Scientist: The target is a DUF86 domain-containing protein from a Deltaproteobacteria bacterium: MLIIREDQMEVLGNYMLNKFENALVTHLNLYFPEKCEAMGESGVREMIRHGIAQAKSYGIVIEYQVSRYINLMFMLGKDFDTDSALPWASEILLNSSFEGTFAKIETLCRAADTHSK

The starting antibody Fv, numbered sequentially along its heavy chain (HC) and light chain (LC), is: VH: DVQLQESGPSLVKPSQTLSLTCSVTGDSISKGQWSWIRKFPGNRLEYMGFVLFNGKTNYNPSLKSRISITRDTSKNQYYLDLNSVTTEDTATYYCANIVRNYWGQGTLVTVSA VL: DIVLTQSPATLSVTPGNSVSLSCRASQSVDLILHWYQQKSHESPRLLIKYASQRVSGIPSRFSGSGSGTDFTLSINSVETEDFGMYFCQQGFGSPYTFGGGTKLEIK

Co-folded model of the target and the binder:
């Protein structure tokens, strides 16, 4: 197991971020093939980069949690976080009282499941 | 400490526009979700709508063409405009950030001739 | 609109006894249901968020439970300061809605 200093984290982060984006393209094409075909690979990558930036603005930076956020973008729309028809999204994402981002993402995904039913 | 304070007229005539200001101190309205809520006589609460950090709004459909919520980030204020009021709009009006649990003290607005 | 039906409308209780307040939603709101207390001439005070999460500074005698459509606010050993109005509020559907309230009063 590697021991990583702070100054090495940025370099590894950029490398891991590129690998994360590539893995997400594969994942999204598997689970949302029609949407990915419609927007093309460059469109999918733009969606991923948008999702990474937006998730970060809410404090969501762990790769698994970011991937769940991006799945919601593909399920509900690019700007689901501020969609007036989905007021629960902004309420949950803007709430600072969650014990951590894990609980926030779990709550968000549960609300999305309830909405889809 | 965050404080929200409503200001505006306490009496408005029917058919006019009700305009209120919420002044926010201790936090920036460039972040979060900023709401207007009213309480009618008889203790019924109605959520009127909100404006988000990016300027997007969500309005109660029952008010749709009459309501406007706007903001001025340089003054750290956000506003309620309710057009074409009737006596049915008599209520105590609160500004609030319900996500962060910030509430103004409320201001009673009476609509009468 | 998602209708929140609170019952009973009025609840009379002797201090020291325990009570439960009901909130029923017309459709599922998942866990996105909040409880407020409002006393005369005061702004609403948030007690419970997300059905069961007590807000910091709220006495432990307050607790919440439920999910989906059925929710309960419980007050164990009611104190004189607890009398007032109680509202539930859902944050799942547009628009946000409040229940009609339960008045808690001294018996």
């Amino acid at each position: 197991m590697l021991i990583i200093r702070e100054d090495q984290m940025e370099v590894l982060g950029n490398y891991m971020l590129n690998k994360f984006e590539n893995a997400l393209v594969t994942h999204l094409n598997l689970y949302f093939p029609e949407k990915c075909e419609a927007m093309g690979e460059s469109g999918v990558r733009e969606m991923i980069r948008h999702g990474i930036a937006q998730a970060k603005s809410y404090g969501i930076v762990i790769e698994y949690q970011v991937s769940r956020y991006i799945n919601l973008m593909f399920m509900l729309g690019k700007d689901f976080d501020t969609d007036s028809a989905l007021p629960w999204a902004s309420e949950i994402l803007l709430n600072s009282s969650f014990e951590g981002t894990f609980a926030k993402i779990e709550t968000l995904c549960r609300a999305a499941d309830t909405h889809s039913k | 400490d965050v404080q929200l304070q409503e200001s505006g007229p306490s009496l408005v005539k029917p058919s006019q526009t009700l305009s209120l200001t919420c002044s926010v101190t201790g936090d920036s309205i460039s972040k979060g979700q900023w709401s207007w809520i009213r309480k009618f006589p008889g203790n019924r609460l109605e959520y009127m709508g909100f404006v988000l950090f990016n300027g997007k709004t969500n309005y109660n459909p029952s008010l749709k063409s009459r309501i406007s919520i706007t903001r001025d980030t340089s003054k750290n204020q956000y506003y309620l405009d309710l057009n074409s009021v009737t006596t049915e709009d008599t209520a105590t009006y609160y500004c609030a950030n319900i996500v962060r649990n910030y509430w103004g003290q409320g201001t009673l607005v009476t609509v009468s001739a | 609109d998602i209708v929140l039906t609170q019952s009973p409308a009025t609840l009379s209780v002797t201090p020291g006894n325990s009570v439960s307040l009901s909130c029923r939603a017309s459709q599922s709101v998942d866990l996105i249901l909040h409880w407020y207390q409002q006393k005369s001439h005061e702004s609403p005070r948030l007690l419970i968020k997300y059905a069961s999460q007590r807000v910091s500074g709220i006495p432990s005698r307050f607790s919440g439970s439920g999910s989906g459509t059925d929710f309960t606010l419980s007050i164990n050993s009611v104190e004189t300061e607890d009398f007032g109005m109680y509202f539930c509020q859902q944050g799942f559907g547009s628009p946000y809605t409040f229940g009609g309230g339960t008045k808690l009063e001294i018996k």

Colleague: All structures and outcomes here are computed predictions, unverified by measurement.

Scientist: The first step is HC Q33R, in CDR-H1. What happens?

Colleague: It is predicted to diminish binding sharply. The glutamine hydrogen-bonds to target S90, but with arginine the complex has no reliable modelled arrangement, so contacts cannot explain the loss. The starting design remains the running best.

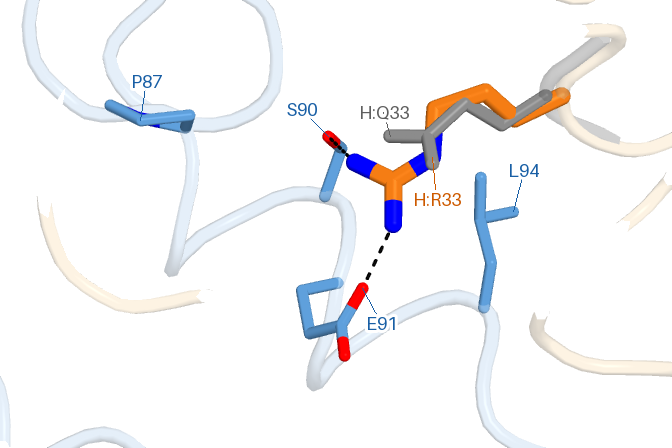
HC Q33R near target P87, S90, E91 and L94, with the old side chain gray, the new orange and target residues blue. These views use one predicted model apiece and draw its polar contacts as dashes; the description keeps to bonds found in a majority of the models.

Scientist: What about its neighbor, with HC G32N?

Colleague: That is predicted to be beneficial. Glycine only grazes target L94, at the end of a helix. Asparagine rests against that leucine and hydrogen-bonds to its backbone, probably supplying a grip that glycine, with no side chain, cannot. This becomes the running best.

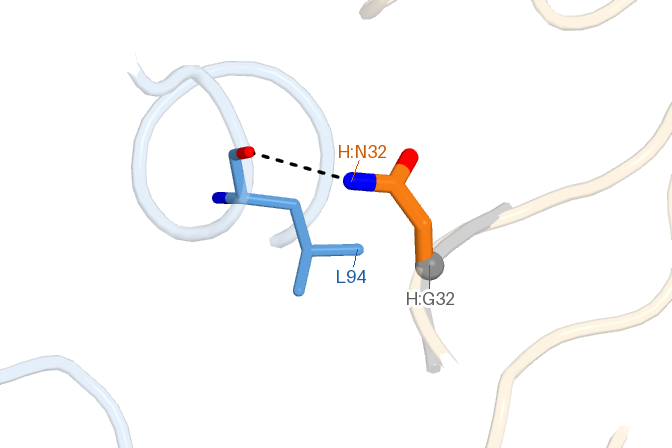
HC G32N beside target L94.

Scientist: And LC K49E, in the framework?

Colleague: The predicted effect is positive. Lysine hydrogen-bonds to target S97, while glutamate bonds to both S97 and N95, so a carboxylate seems to suit this loop's polar donors. Next door, LC Y50 gains a hydrogen bond to target E91 and contact with T107. The substitution joins HC G32N in the running best.

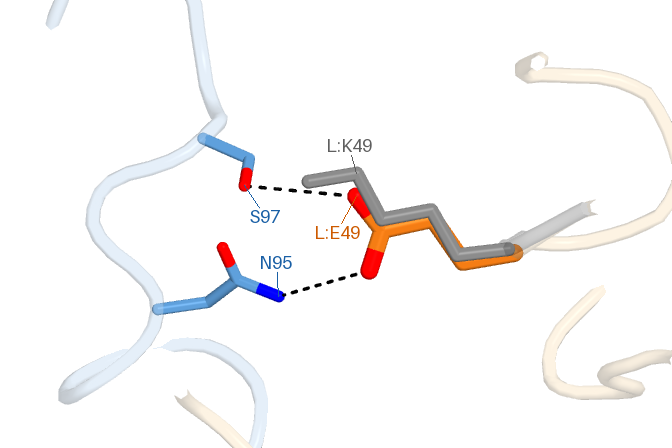
LC K49E with target N95 and S97.

Scientist: How does HC N32Y fare together with LC G93N?

Colleague: The pair is computed to be strongly unfavorable. Tyrosine gives up the asparagine's backbone bond and close fit with target L94, while LC 93, in CDR-L3, only skims target P87 before and after. The lost grip on L94 is a plausible cause, but this step cannot separate the two substitutions.

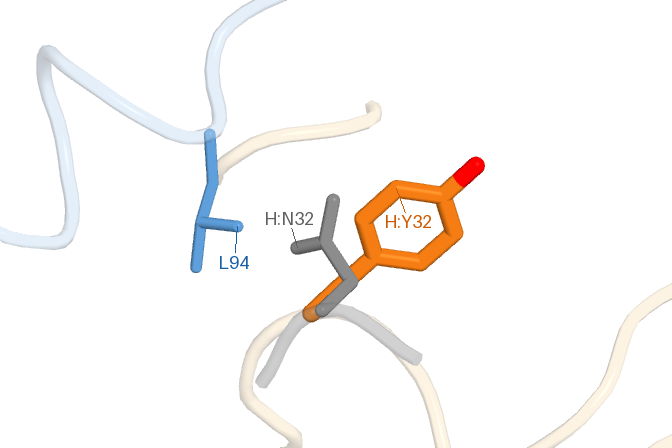
HC N32Y next to target L94.

Scientist: Suppose LC D30Y comes with LC S94T.

Colleague: Together they are predicted to be highly deleterious. The CDR-L1 aspartate forms a salt bridge with target R110 and a hydrogen bond with T114. Tyrosine lies against R110, A111 and T114 but keeps neither bond. Serine and threonine at LC 94 both touch target P87. Trading polar bonds for bulk may be costly, though neither substitution is tested alone.

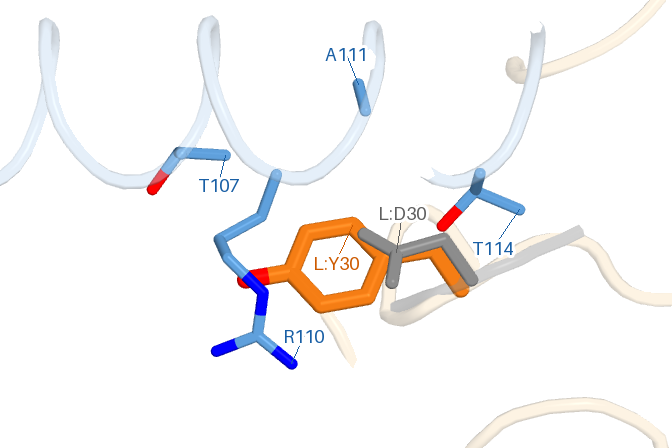
LC D30Y among target T107, R110, A111 and T114.

Scientist: What does LC I32T do, also in CDR-L1?

Colleague: It is predicted to diminish binding. Isoleucine nestles against target W88, whereas the smaller, polar threonine merely brushes E91. LC Y50 also loses its bond to target E91. The tryptophan probably needs a nonpolar partner.

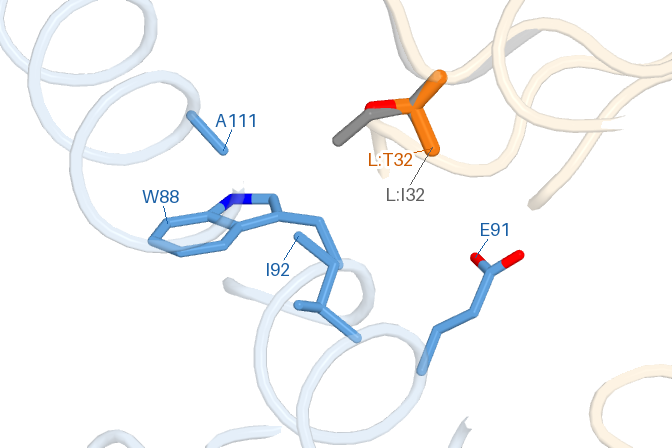
LC I32T with target W88, E91, I92 and A111.

Scientist: And LC Y96W, in CDR-L3?

Colleague: That is predicted to be neutral. Tyrosine hydrogen-bonds to target E91 and the backbone of P87. Tryptophan contacts both residues without those bonds, and new bonds from HC Q33 to target S90 and HC K56 to the T82 backbone may compensate. The running best keeps tyrosine.

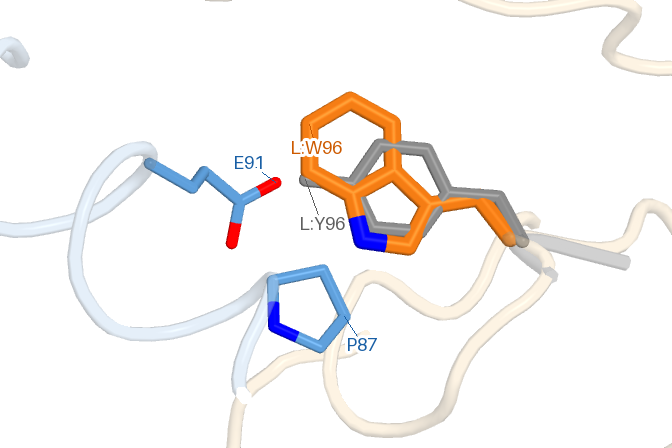
LC Y96W against target P87 and E91.

Scientist: Back at LC 32, what about I32F?

Colleague: The predicted effect is strongly negative. Isoleucine's contact with target W88 gives way to a complex that cannot be modelled with confidence. The rigid ring may be too large, which, alongside threonine's result, would point to a medium-sized aliphatic side chain here.

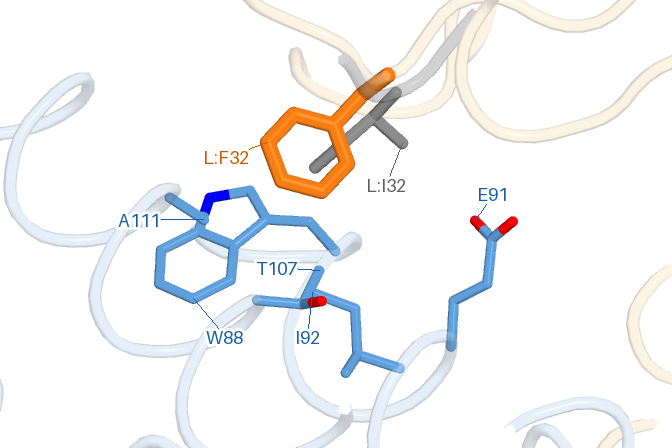
LC I32F near target W88, E91, I92, T107 and A111.

Scientist: The next step pairs HC F53W and HC K56N, in CDR-H2.

Colleague: It is computed to be unfavorable. Tryptophan covers target T82 and L94, as phenylalanine does, and asparagine replaces lysine's hydrogen bond to T82 with one to its backbone. LC Y50 loses its bond to target E91, but other bonds appear, so the contacts give no clear explanation.

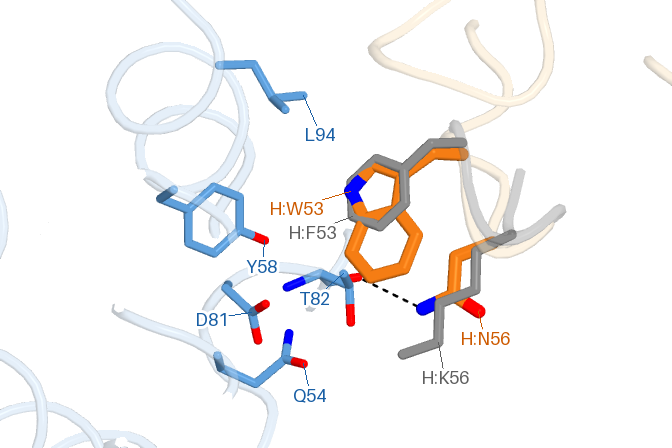
HC F53W and HC K56N with target Q54, Y58, D81, T82 and L94.

Scientist: How about HC R100L, in CDR-H3?

Colleague: It is predicted to be deleterious. Arginine hydrogen-bonds to target S96, in a loop. Leucine cannot do so and makes only glancing contact with L94 and S96. The bond from LC Y50 to target E91 also goes.

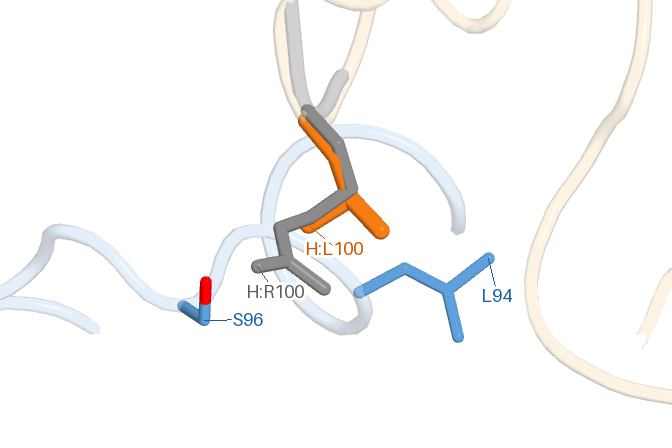
HC R100L near target L94 and S96.

Scientist: And HC R100D at the same position?

Colleague: That too is predicted to diminish binding. Aspartate bonds to target S96 and its backbone, yet HC N32 loses its hold on target L94, and LC Y50 its bond to E91. Reaching S96 is apparently not enough. Since both replacements disturb other contacts, arginine may help maintain the surrounding arrangement.

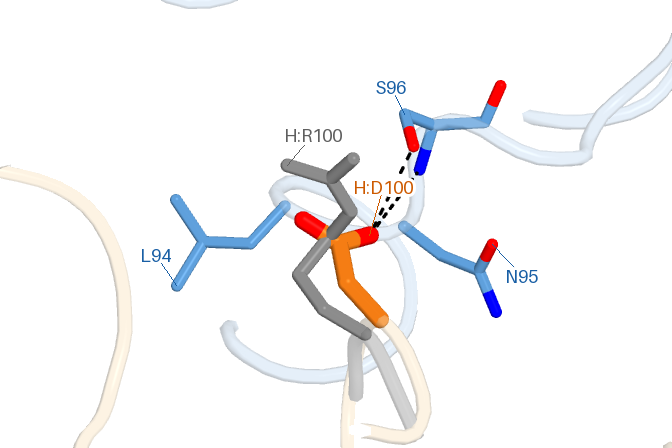
HC R100D with target L94, N95 and S96.

Scientist: What follows from LC F92L, in CDR-L3?

Colleague: A large negative effect is predicted. Phenylalanine spans target W88, A111, T114 and H115, and leucine keeps all but H115. Farther away, HC N32 loses its bond to the target L94 backbone and HC R100 its bond to S96. The broad ring may help seat the whole antibody.

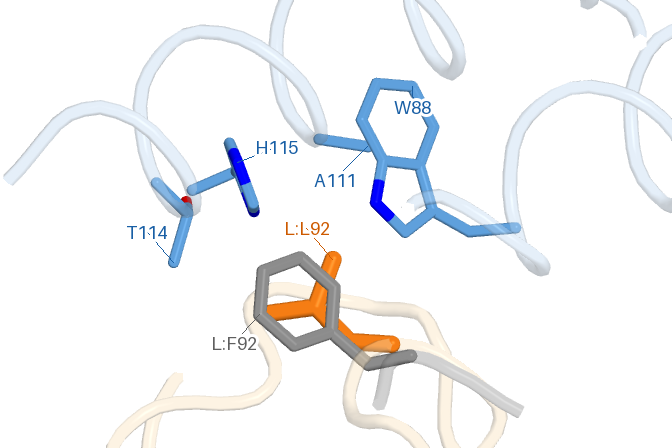
LC F92L among target W88, A111, T114 and H115.

Scientist: What about LC Y50T with LC F92I?

Colleague: They are computed to be very unfavorable, and no dependable binding geometry emerges. The CDR-L2 tyrosine normally bonds to target E91 and lies against I92, F98 and T107, while the phenylalanine covers the W88 patch. Removing both rings probably strips away too much nonpolar contact, though their shares are unknown.

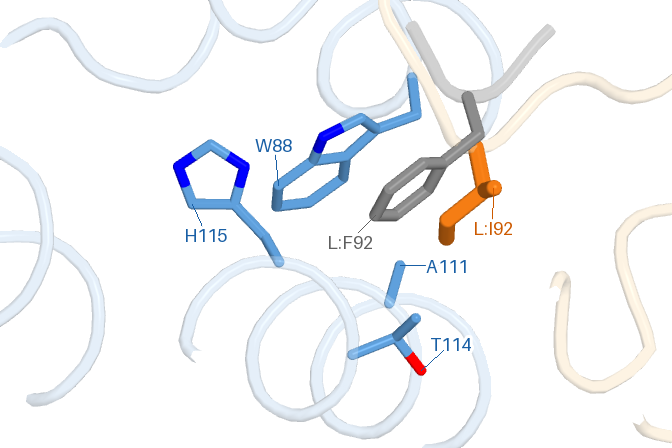
LC F92I near target W88, A111, T114 and H115.

Scientist: And HC N58L, in CDR-H2?

Colleague: The predicted effect is negative. Asparagine touches target S84 and hydrogen-bonds to its backbone. Leucine, similar in size, retains only the touch, which suggests that this loop rewards the polar amide.

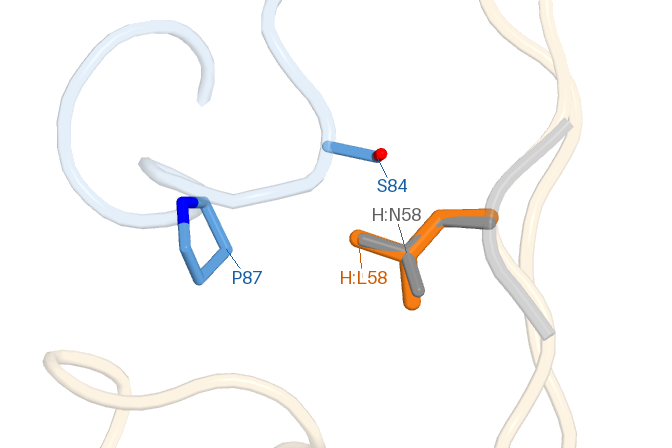
HC N58L with target S84 and P87.

Scientist: How does HC N32E compare?

Colleague: It is predicted to diminish binding greatly. Glutamate hardly contacts target L94, and the backbone bond disappears. Longer than asparagine and unable to donate a hydrogen bond, it likely fits this helix end poorly, with its charge beside a nonpolar leucine.

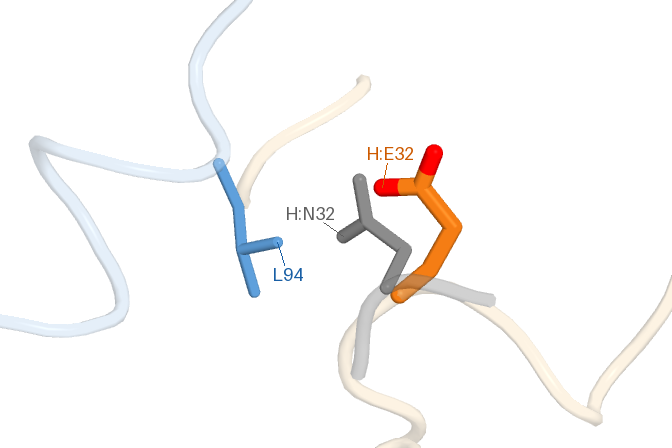
HC N32E beside target L94.

Scientist: Now HC Q33R comes with LC D30K. What is the result?

Colleague: The pair is predicted to boost binding. In the running best, the glutamine only skims target S90, E91 and L94. Arginine forms a salt bridge with E91, hydrogen-bonds to S90 and the P87 backbone, and lies along E91 and L94. The lysine abandons aspartate's bonds to target R110 and T114 and rests against acidic D113. HC R100 also loses its bond to target S96.

Arginine's network is an appealing explanation, but that substitution alone is strongly unfavorable in the starting design's prediction. The difference could come from LC D30K or the substitutions adopted since, so neither partner gets sole credit. Both enter the running best.

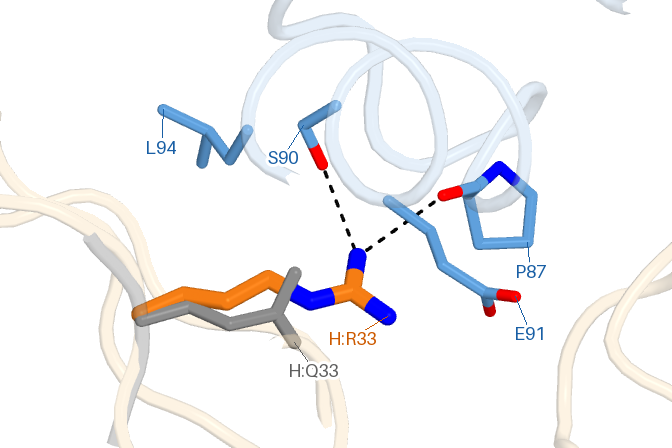
HC Q33R with target P87, S90, E91 and L94.

Scientist: What about HC K56T with LC H34Y?

Colleague: That combination is predicted to be deleterious. Threonine loses lysine's bond to the target T82 backbone and finds no lasting contact. In CDR-L1, tyrosine keeps histidine's bond to target E91 and presses against that residue, but LC Y50 loses its own E91 bond and HC N32 its bond to the L94 backbone. Shorter reach at one site or crowding at the other could be responsible.

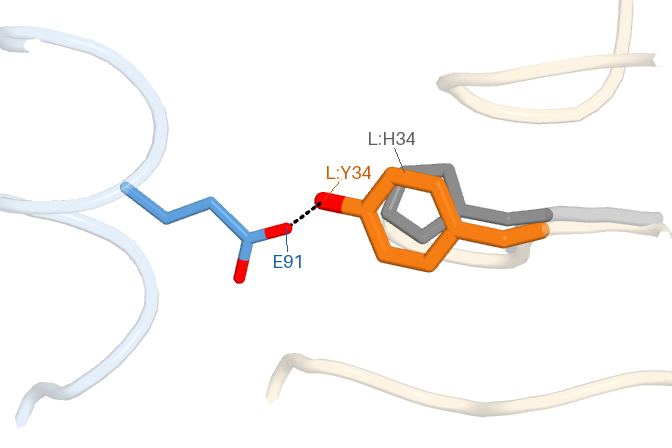
LC H34Y beside target E91.

Scientist: Which design is best overall?

Colleague: The one with HC G32N, HC Q33R, LC D30K and LC K49E. It has a confidently modelled interface and is predicted to bind far better than the start: VH: DVQLQESGPSLVKPSQTLSLTCSVTGDSISKNRWSWIRKFPGNRLEYMGFVLFNGKTNYNPSLKSRISITRDTSKNQYYLDLNSVTTEDTATYYCANIVRNYWGQGTLVTVSA VL: DIVLTQSPATLSVTPGNSVSLSCRASQSVKLILHWYQQKSHESPRLLIEYASQRVSGIPSRFSGSGSGTDFTLSINSVETEDFGMYFCQQGFGSPYTFGGGTKLEIK

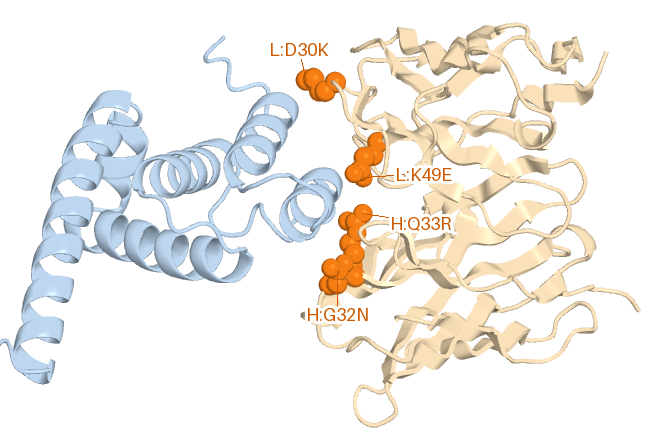
The final complex, with the target pale blue, the binder pale orange and side chains that differ from the start as orange spheres.

Scientist: So what does this target want from a binder?

Colleague: The predictions favor polar partners around the target's helical E91: LC H34, Y50 and Y96, plus HC R33 in the company of the other adopted substitutions, including LC K30. For the target's nonpolar surface around W88 and A111, they favor an aromatic ring at LC 92 and a medium aliphatic side chain at LC 32. They also favor asparagines at HC 32 and HC 58 for the target's L94 and S84 backbones, glutamate at LC 49 for its N95 and S97, and keeping arginine at HC 100.

They argue against glutamate at HC 32, a polar or bulky residue at LC 32, losing the ring at LC 92, and replacing hydrogen-bonding side chains at HC 58 or HC 100 with leucine. They also caution against judging a substitution by its own contacts, since a local gain can come with losses elsewhere.